Engineer: The target is a bacterial 2-alkenal reductase, possibly just one domain: MMPGVSIEDILRSAEDAVFLLRSGNGMGTGFVVSSDGHILTCRHVIHSETLEVVSSYGKIWQSPVLAQDPLYDLAMLKIDQLHAPCLTFADPMSIQTGQRVYALGHPLGLDFTVSQGIISNRNRLIQGASFIQTDVALNPGNSGGPILNEKGEVIGMANSMISIEHAQGLGFAIALRYIFAFASQLRIKLQRAREFTVAE

The starting binder is a nanobody, numbered sequentially: QVQLQESGGGLVQAGGSLRLSCAASAALSSFKAFGWYRQAPGKERAAAAAAEGGKTFIAADSVKGRFTISRDNAKNTVYLQMNSLKPEDTAVYYCAALSRSPGRRIYWGQGTQVTVSS

Predicted starting complex, target first:
Amino acid sequence: MMPGVSIEDILRSAEDAVFLLRSGNGMGTGFVVSSDGHILTCRHVIHSETLEVVSSYGKIWQSPVLAQDPLYDLAMLKIDQLHAPCLTFADPMSIQTGQRVYALGHPLGLDFTVSQGIISNRNRLIQGASFIQTDVALNPGNSGGPILNEKGEVIGMANSMISIEHAQGLGFAIALRYIFAFASQLRIKLQRAREFTVAE
Amino acid sequence: QVQLQESGGGLVQAGGSLRLSCAASAALSSFKAFGWYRQAPGKERAAAAAAEGGKTFIAADSVKGRFTISRDNAKNTVYLQMNSLKPEDTAVYYCAALSRSPGRRIYWGQGTQVTVSS
Repeated sequence: MMPGVSIEDILRSAEDAVFLLRSGNGMGTGFVVSSDGHILTCRHVIHSETLEVVSSYGKIWQSPVLAQDPLYDLAMLKIDQLHAPCLTFADPMSIQTGQRVYALGHPLGLDFTVSQGIISNRNRLIQGASFIQTDVALNPGNSGGPILNEKGEVIGMANSMISIEHAQGLGFAIALRYIFAFASQLRIKLQRAREFTVAE
Repeated sequence: QVQLQESGGGLVQAGGSLRLSCAASAALSSFKAFGWYRQAPGKERAAAAAAEGGKTFIAADSVKGRFTISRDNAKNTVYLQMNSLKPEDTAVYYCAALSRSPGRRIYWGQGTQVTVSS
């Protein structure tokens, strides 16, 4: 925790970067990842060619989908002149089991909601793909929302469709390396806590 | 166990075309989605093109309009048609398939090298 800045203030600031997404009868969450108006979400939130994007200020946009990856369940939107803050991504090397984390989003279509928990496993391999495992309560509608550390940095993106058969109380977030690769292929500059390389 | 085997890679001049093939050991109908991923030297493996439910998706802006994913169900084969190739397209290309079963199982091929010379 940075001296003089409370977690409550950090989460309040992050609210303006987190959007309710509506797509047909489905709902989800998205968040701003670049200074020029890119919004990241889960591909499974997208049920139509355009989405309704709703800010914490009550402003509504219609946005087409810029890109999708159905295998890693990623999608990107672009809204010109969005004028919203963008979230900073954590250094992947700083992500450790036991760290306190916060899920931000619009679960069940409700107003902006914050849930907290810890990183239960920083590298849960599910059939060859890496996820952050957490005990944060994740519900339908949380998908596409950021998981933040105590500095307000993104450590993963919530995916409420991931489950382990017969397991309960397990939440999963898409690992940063997939997000970084997706953004790089789109030539999108992400805001990062510090410069780091994929190779380390 | 599902197996995916890529073929059709090689050396090609800039501006040229290649078609990659991915033969699956199971019927394509057993999968929810297919993708072609690539890994350039010093970079992470990332999506180039994907398909789900009869629709195709652009996953990399740099290949928009140049790459097309398709399939032949009778041959259990997925294709990537790559046109107007550029040196930046040089990478190992991997075929991937997503199972329909819960848990999102992803099957990967072993990769095929594509080298685009200037």

How does it sit?

Analyst: Every structure and outcome here comes from prediction, not measurement. The binder gathers around the target's P70–L71–Y72 loop. Binder A33, A50, E52 and F57 lie against P70, and R104 hydrogen-bonds to its backbone. Binder Y37, I106 and W108 cover Y72, with Y37 also hydrogen-bonding to target D69. Framework residues A46, A60 and D61 meet a target helix around Q185. Salt bridges join binder E52 to target R43 and binder E88 to target R187.

Engineer: Hypothetically, would F57Q with A96R make binding worse or better?

Analyst: Far worse, by prediction, with no reliable placement for the mutant. In CDR2, F57 lies against target Q68 and P70, while in CDR3, A96 just grazes target L71. Losing a nonpolar ring could hurt, as could a long charged chain beside leucine.

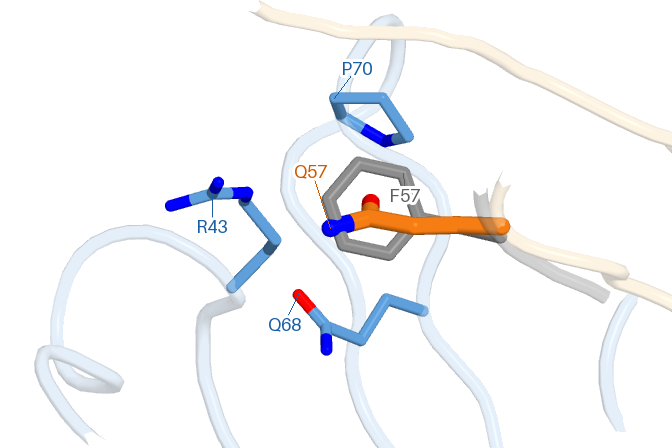
F57Q laid onto the earlier pose near target R43, Q68 and P70, with the old side chain gray, the new one orange and target residues blue. These views use one predicted model apiece and draw its polar contacts as dashes; the discussion ignores those that don't recur across predictions.

Engineer: Tighter or looser binding after G35I and R104F?

Analyst: Much looser, the prediction says, and the pose becomes uncertain. G35 in CDR1 sits at the edge of target L71, where isoleucine may not fit. In CDR3, phenylalanine cannot reproduce the side-chain hydrogen bond from R104 to the backbone of target P70.

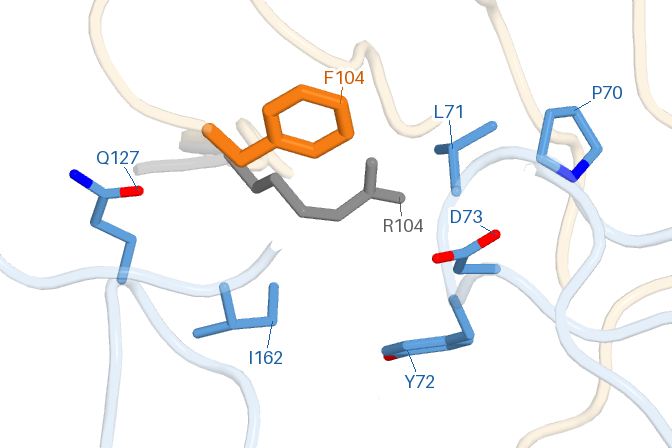
R104F laid onto the earlier pose near target P70, L71, Y72 and D73.

Engineer: How do G54S and R105I change affinity?

Analyst: They probably leave predicted affinity unchanged. Neither glycine nor serine at CDR2 position 54 makes steady contact, and isoleucine gives up only a faint CDR3 touch on target Q127. Binder Y37's packing against target D69 and the E88 bridge to target R187 also go, at no apparent net cost.

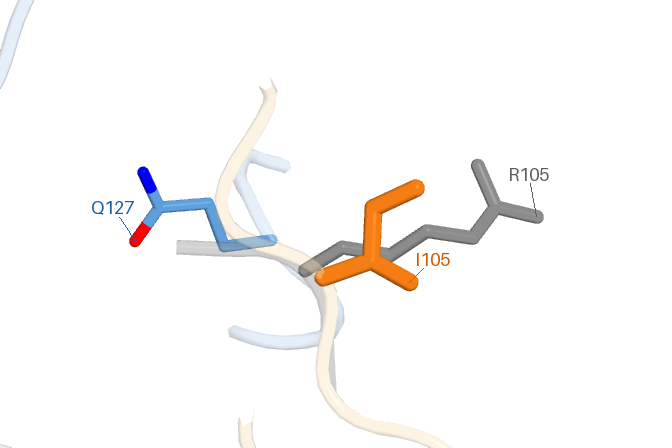
R105I beside target Q127.

Engineer: Should I58T with I106L go into the affinity-maturation round?

Analyst: No; the pair seems to undermine predicted binding. Threonine loses the light contact that I58, in CDR2, has with target A67 and Q68. Leucine at CDR3 position 106 still meets target L71 and Y72, and binder A33 gains contact with L71. That points tentatively to the smaller, more polar threonine.

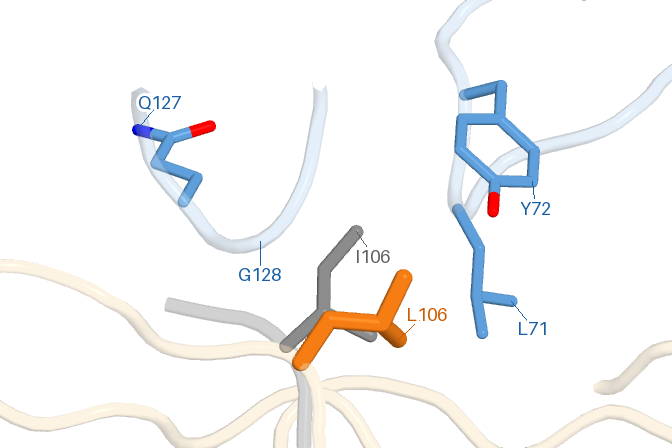
I106L among target L71, Y72, Q127 and G128.

Engineer: Assuming a mutant with A96K and R105W were built, would it beat the best design so far?

Analyst: Probably not; it is predicted to fall far short, without a dependable pose. Like arginine earlier, lysine puts a long, positive chain beside target L71, which may suit that nonpolar spot poorly. Tryptophan also adds bulk where R105 only skims target Q127, so the cause remains open.

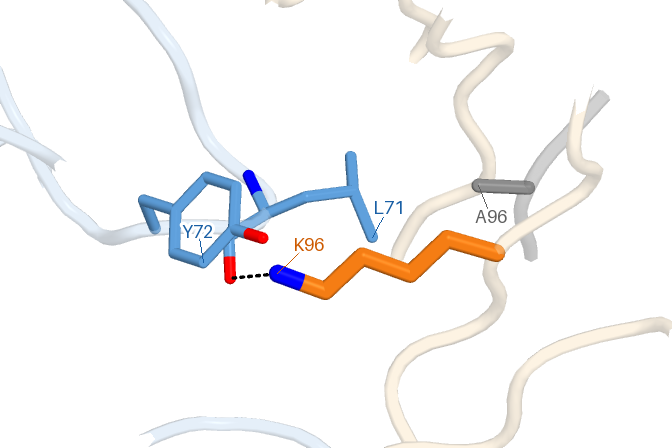
A96K beside target L71 and Y72.

Engineer: Characterise the binding outcome of E52W with R104F.

Analyst: Severely impaired binding is predicted, with no settled pose. E52, in CDR2, touches target P70 and pairs with target R43, a salt bridge tryptophan cannot make. R104's bond to the target backbone is again forfeited. Both mutants carrying R104F fare badly, but each has another mutation.

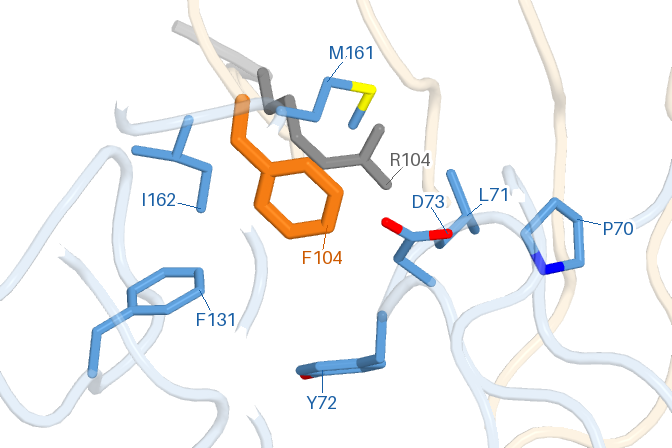
R104F near target P70, L71, Y72 and F131.

Engineer: Would F57L with R105E make the binder worse or better?

Analyst: Better, as modelled, and this becomes the best design so far. Leucine keeps phenylalanine's contacts with target Q68 and P70, so an aromatic ring seems unnecessary. Glutamate reverses the charge at 105 but still only brushes target Q127. These similar contacts don't explain the gain.

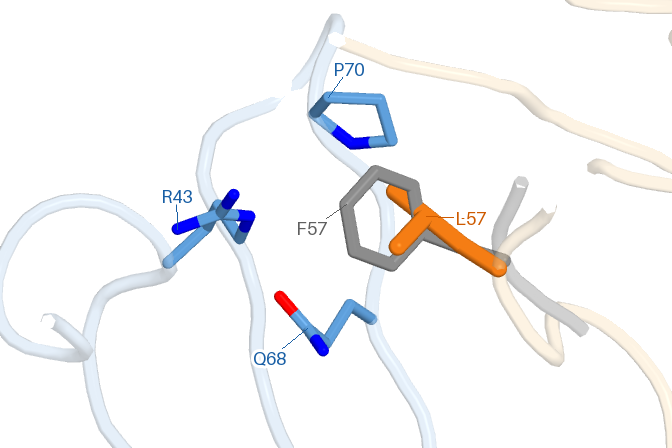
F57L near target R43, Q68 and P70.

Engineer: Tighter or looser after adding G54D and A96P?

Analyst: Tighter, by prediction, so both carry forward. D54 makes no steady contact, and P96 grazes target L71 as alanine did. Elsewhere, binder Y37 trades packing against target Y72 for a hydrogen bond to L71's backbone. Binder I58 loses a backbone bond to target Q68 but reaches L186, D61 meets target R187, and R104 eases off target Q127. Compact, rigid proline may help reseat the binder, though it isn't tested alone.

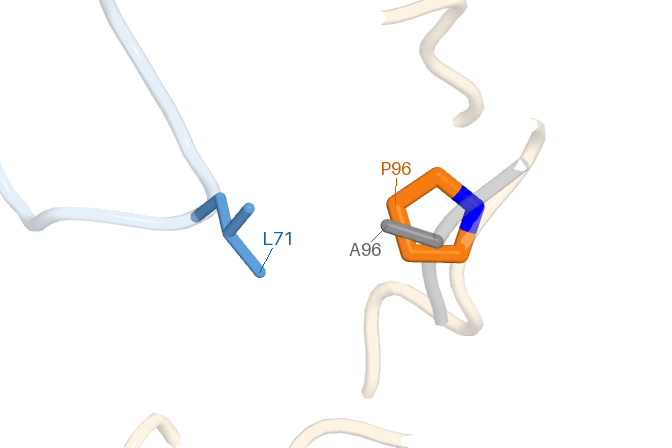
A96P beside target L71.

Engineer: What do L57T and R104H do to affinity?

Analyst: They probably lower it sharply; the prediction finds no trustworthy pose. L57 rests against target Q68 and P70 and shares a backbone hydrogen bond with Q68. Threonine offers less nonpolar surface there. R104 by now only skims target Q127, so its contacts say little about histidine's part.

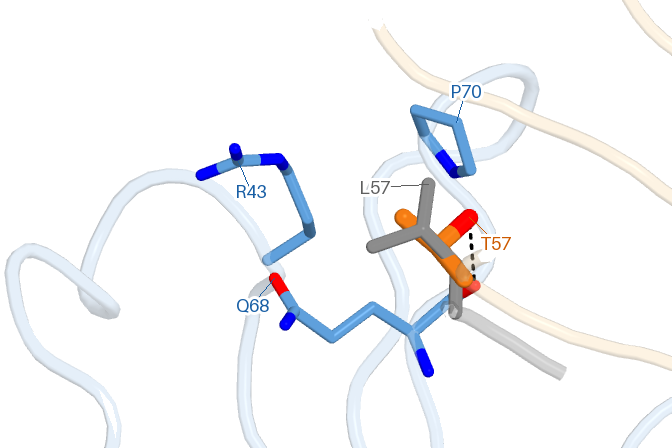
L57T near target R43, Q68 and P70.

Engineer: Do L57G and L98M belong in the maturation round?

Analyst: No; they seem to undermine predicted binding badly, leaving the placement unresolved. Glycine removes the side chain lying against target Q68 and P70. L98, in CDR3, covers target P70 and L71, and methionine, though nonpolar, may fit less snugly than branched leucine.

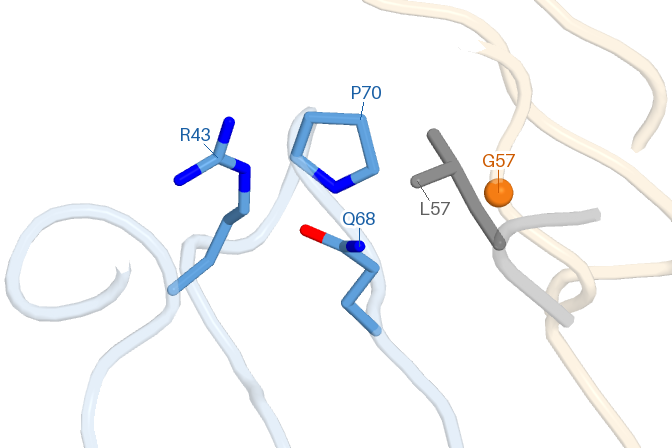
L57G near target R43, Q68 and P70.

Engineer: If built, would L98Q with E105Y beat the best design so far?

Analyst: Probably not; it is expected to fall far short. Q98 keeps target L71 but loses P70, while Y105 meets target Q127 as glutamate does. Binder Y37 and L57 lose hydrogen bonds to the target backbone, and the bridge from binder E44 to target R177 goes. Some earlier contacts return, including binder Y37 with target Y72, without compensating. A polar amide plausibly covers the nonpolar loop poorly.

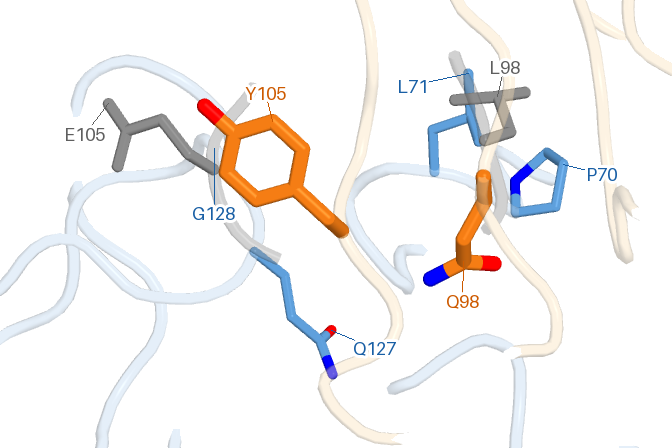
L98Q and E105Y near target P70, L71, Q127 and G128, with the old binder laid onto the new pose.

Engineer: Characterise binding with E52I and L98P.

Analyst: Heavily impaired, according to the prediction, with no clear docking position. Isoleucine, like tryptophan before it, cannot form E52's salt bridge to target R43. Proline shortens the side chain covering target P70 and L71 and may distort CDR3. Either could account for the loss.

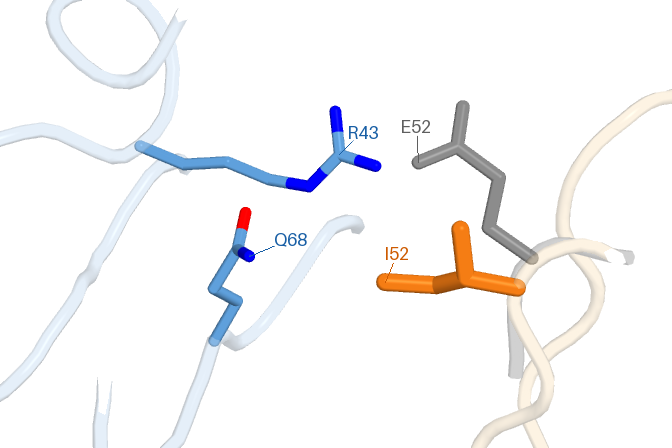
E52I laid onto the earlier pose near target R43 and Q68.

Engineer: Hypothetically, is binding worse or better with I58M and P102L?

Analyst: Better, the prediction indicates, making this the best design so far. I58 touches target A67, Q68, F182 and L186. Methionine leaves the first two and lies along the helix at F182, Q185 and L186, which may suit its flexible, nonpolar chain. CDR3 position 102 only brushes target Q127 either way, and binder E44's bridge to target R177 disappears. The contacts point toward M58 without isolating it.

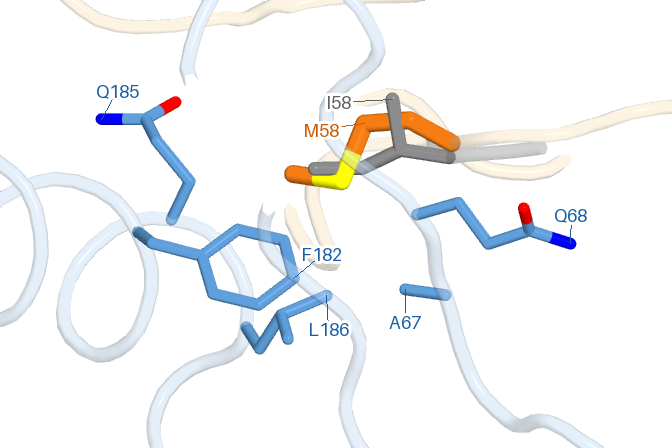
I58M among target A67, Q68, F182, Q185 and L186.

Engineer: Tighter or looser with L57Y and L98Y?

Analyst: Far looser, as computed, and no pose is convincing. Both leucines flank target P70, and tyrosine brings each site a large ring and a hydroxyl. The starting phenylalanine fits at 57, so ring size alone is an unlikely explanation there; the hydroxyl or crowding at 98 may matter.

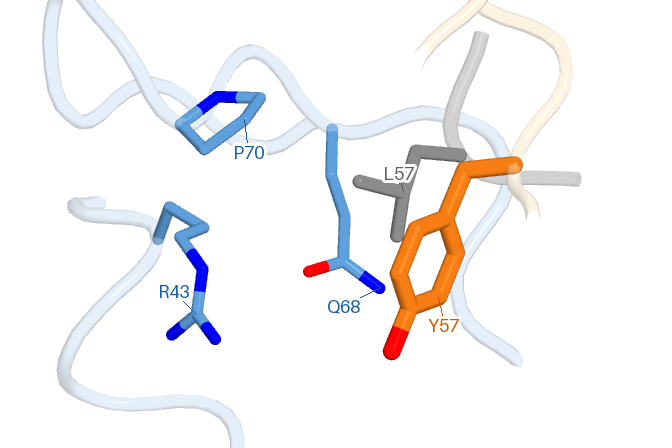
L57Y near target R43, Q68 and P70.

Engineer: How does affinity respond to L57Q with L98M?

Analyst: Predicted affinity drops steeply, and the placement is unreliable. Glutamine puts a polar group against target Q68 and P70, while methionine reshapes the cover over target P70 and L71. Both appear in earlier poor mutants, but never alone.

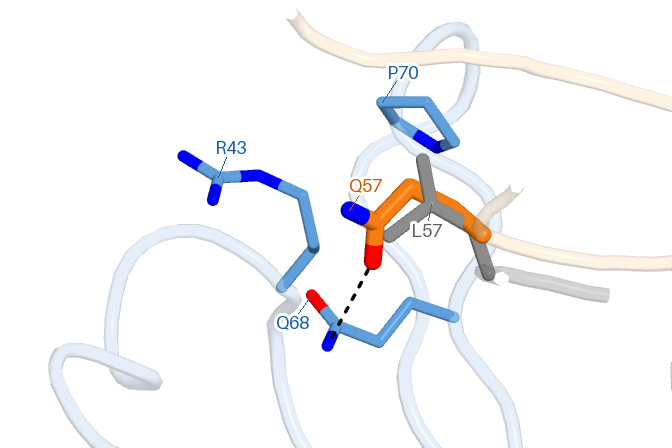
L57Q near target R43, Q68 and P70.

Engineer: Should A50Y and L57K go into maturation?

Analyst: No; they look very damaging to predicted binding, with no credible pose. Little A50, in CDR2, sits directly against target P70, so tyrosine may have no room. Lysine replaces nonpolar L57 with a positive charge near target R43, which could repel it.

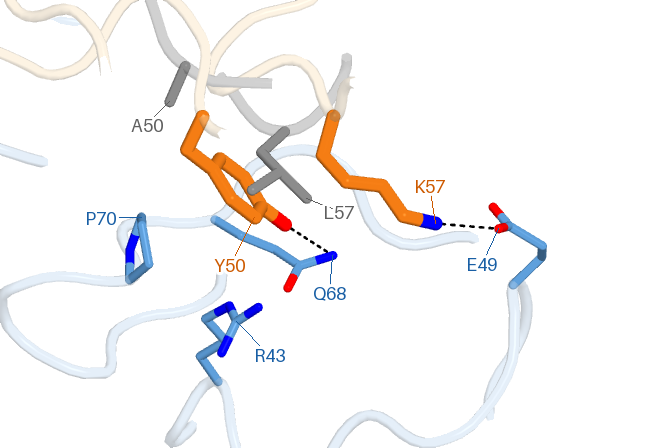
A50Y and L57K near target R43, E49, Q68 and P70.

Engineer: Would a mutant with R100P and L102R beat the best design so far?

Analyst: Probably not; it is predicted to fall short. R100, in CDR3, hydrogen-bonds to the backbone of target L71, which proline cannot do. Neither new residue makes steady contact, so L102's faint touch on target Q127 goes too, and binder A46 leaves target A181. The missing hydrogen bond is a plausible cause.

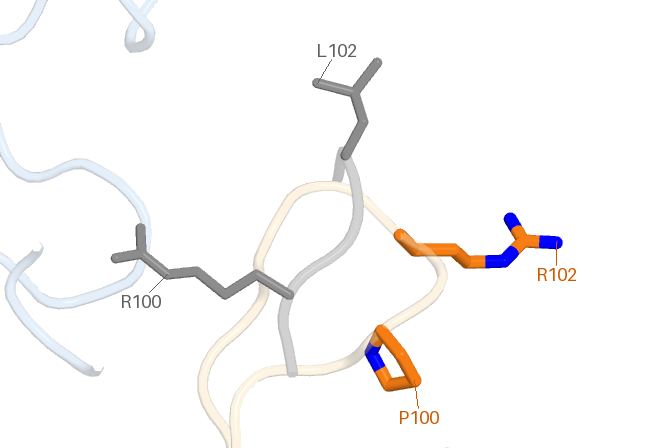
R100P and L102R, with the old binder laid onto the new pose and no target residue close enough to draw.

Engineer: Which design comes out best overall?

Analyst: The one carrying G54D, F57L, I58M, A96P, P102L and R105E: QVQLQESGGGLVQAGGSLRLSCAASAALSSFKAFGWYRQAPGKERAAAAAAEGDKTLMAADSVKGRFTISRDNAKNTVYLQMNSLKPEDTAVYYCPALSRSLGREIYWGQGTQVTVSS

Its predicted binding is far better than the start's, and its interface is modelled with confidence.

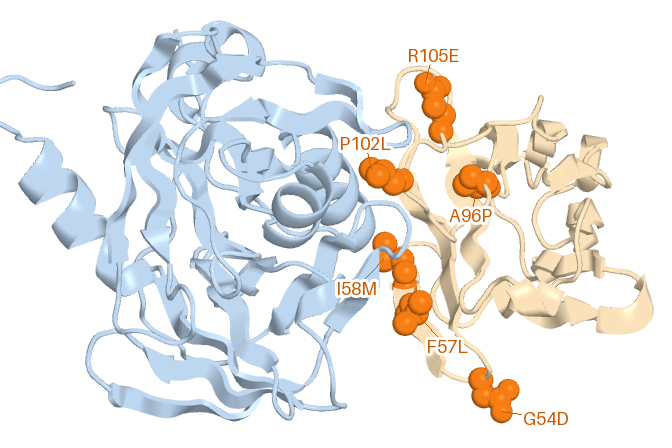
The whole final complex, target pale blue and binder pale orange, with side chains that differ from the start as orange spheres.

Engineer: What does this target want from a binder?

Analyst: The predictions favor close, nonpolar cover for target P70 and L71: small binder residues at 33 and 50, leucines at 57 and 98, and P96, I106 and W108 against L71. Along the target helix, they favor methionine at 58 against F182, Q185 and L186, with A46 and A60 nearby.

Polar anchors surround that core. Binder Y37 hydrogen-bonds to target D69, and binder L57, D61 and R100 to the backbones of target Q68, Q185 and L71, respectively. Salt bridges link binder E52 to target R43, binder K55 to target E49, and binder D61 to target R187. Binder position 54 seems tolerant.

Because mutations come in pairs, individual preferences remain inferences. Still, the predictions argue against polar residues or glycine at 57, long positive chains at 96, bulk at 35 or 50, and replacing E52, L98, R100 or R104.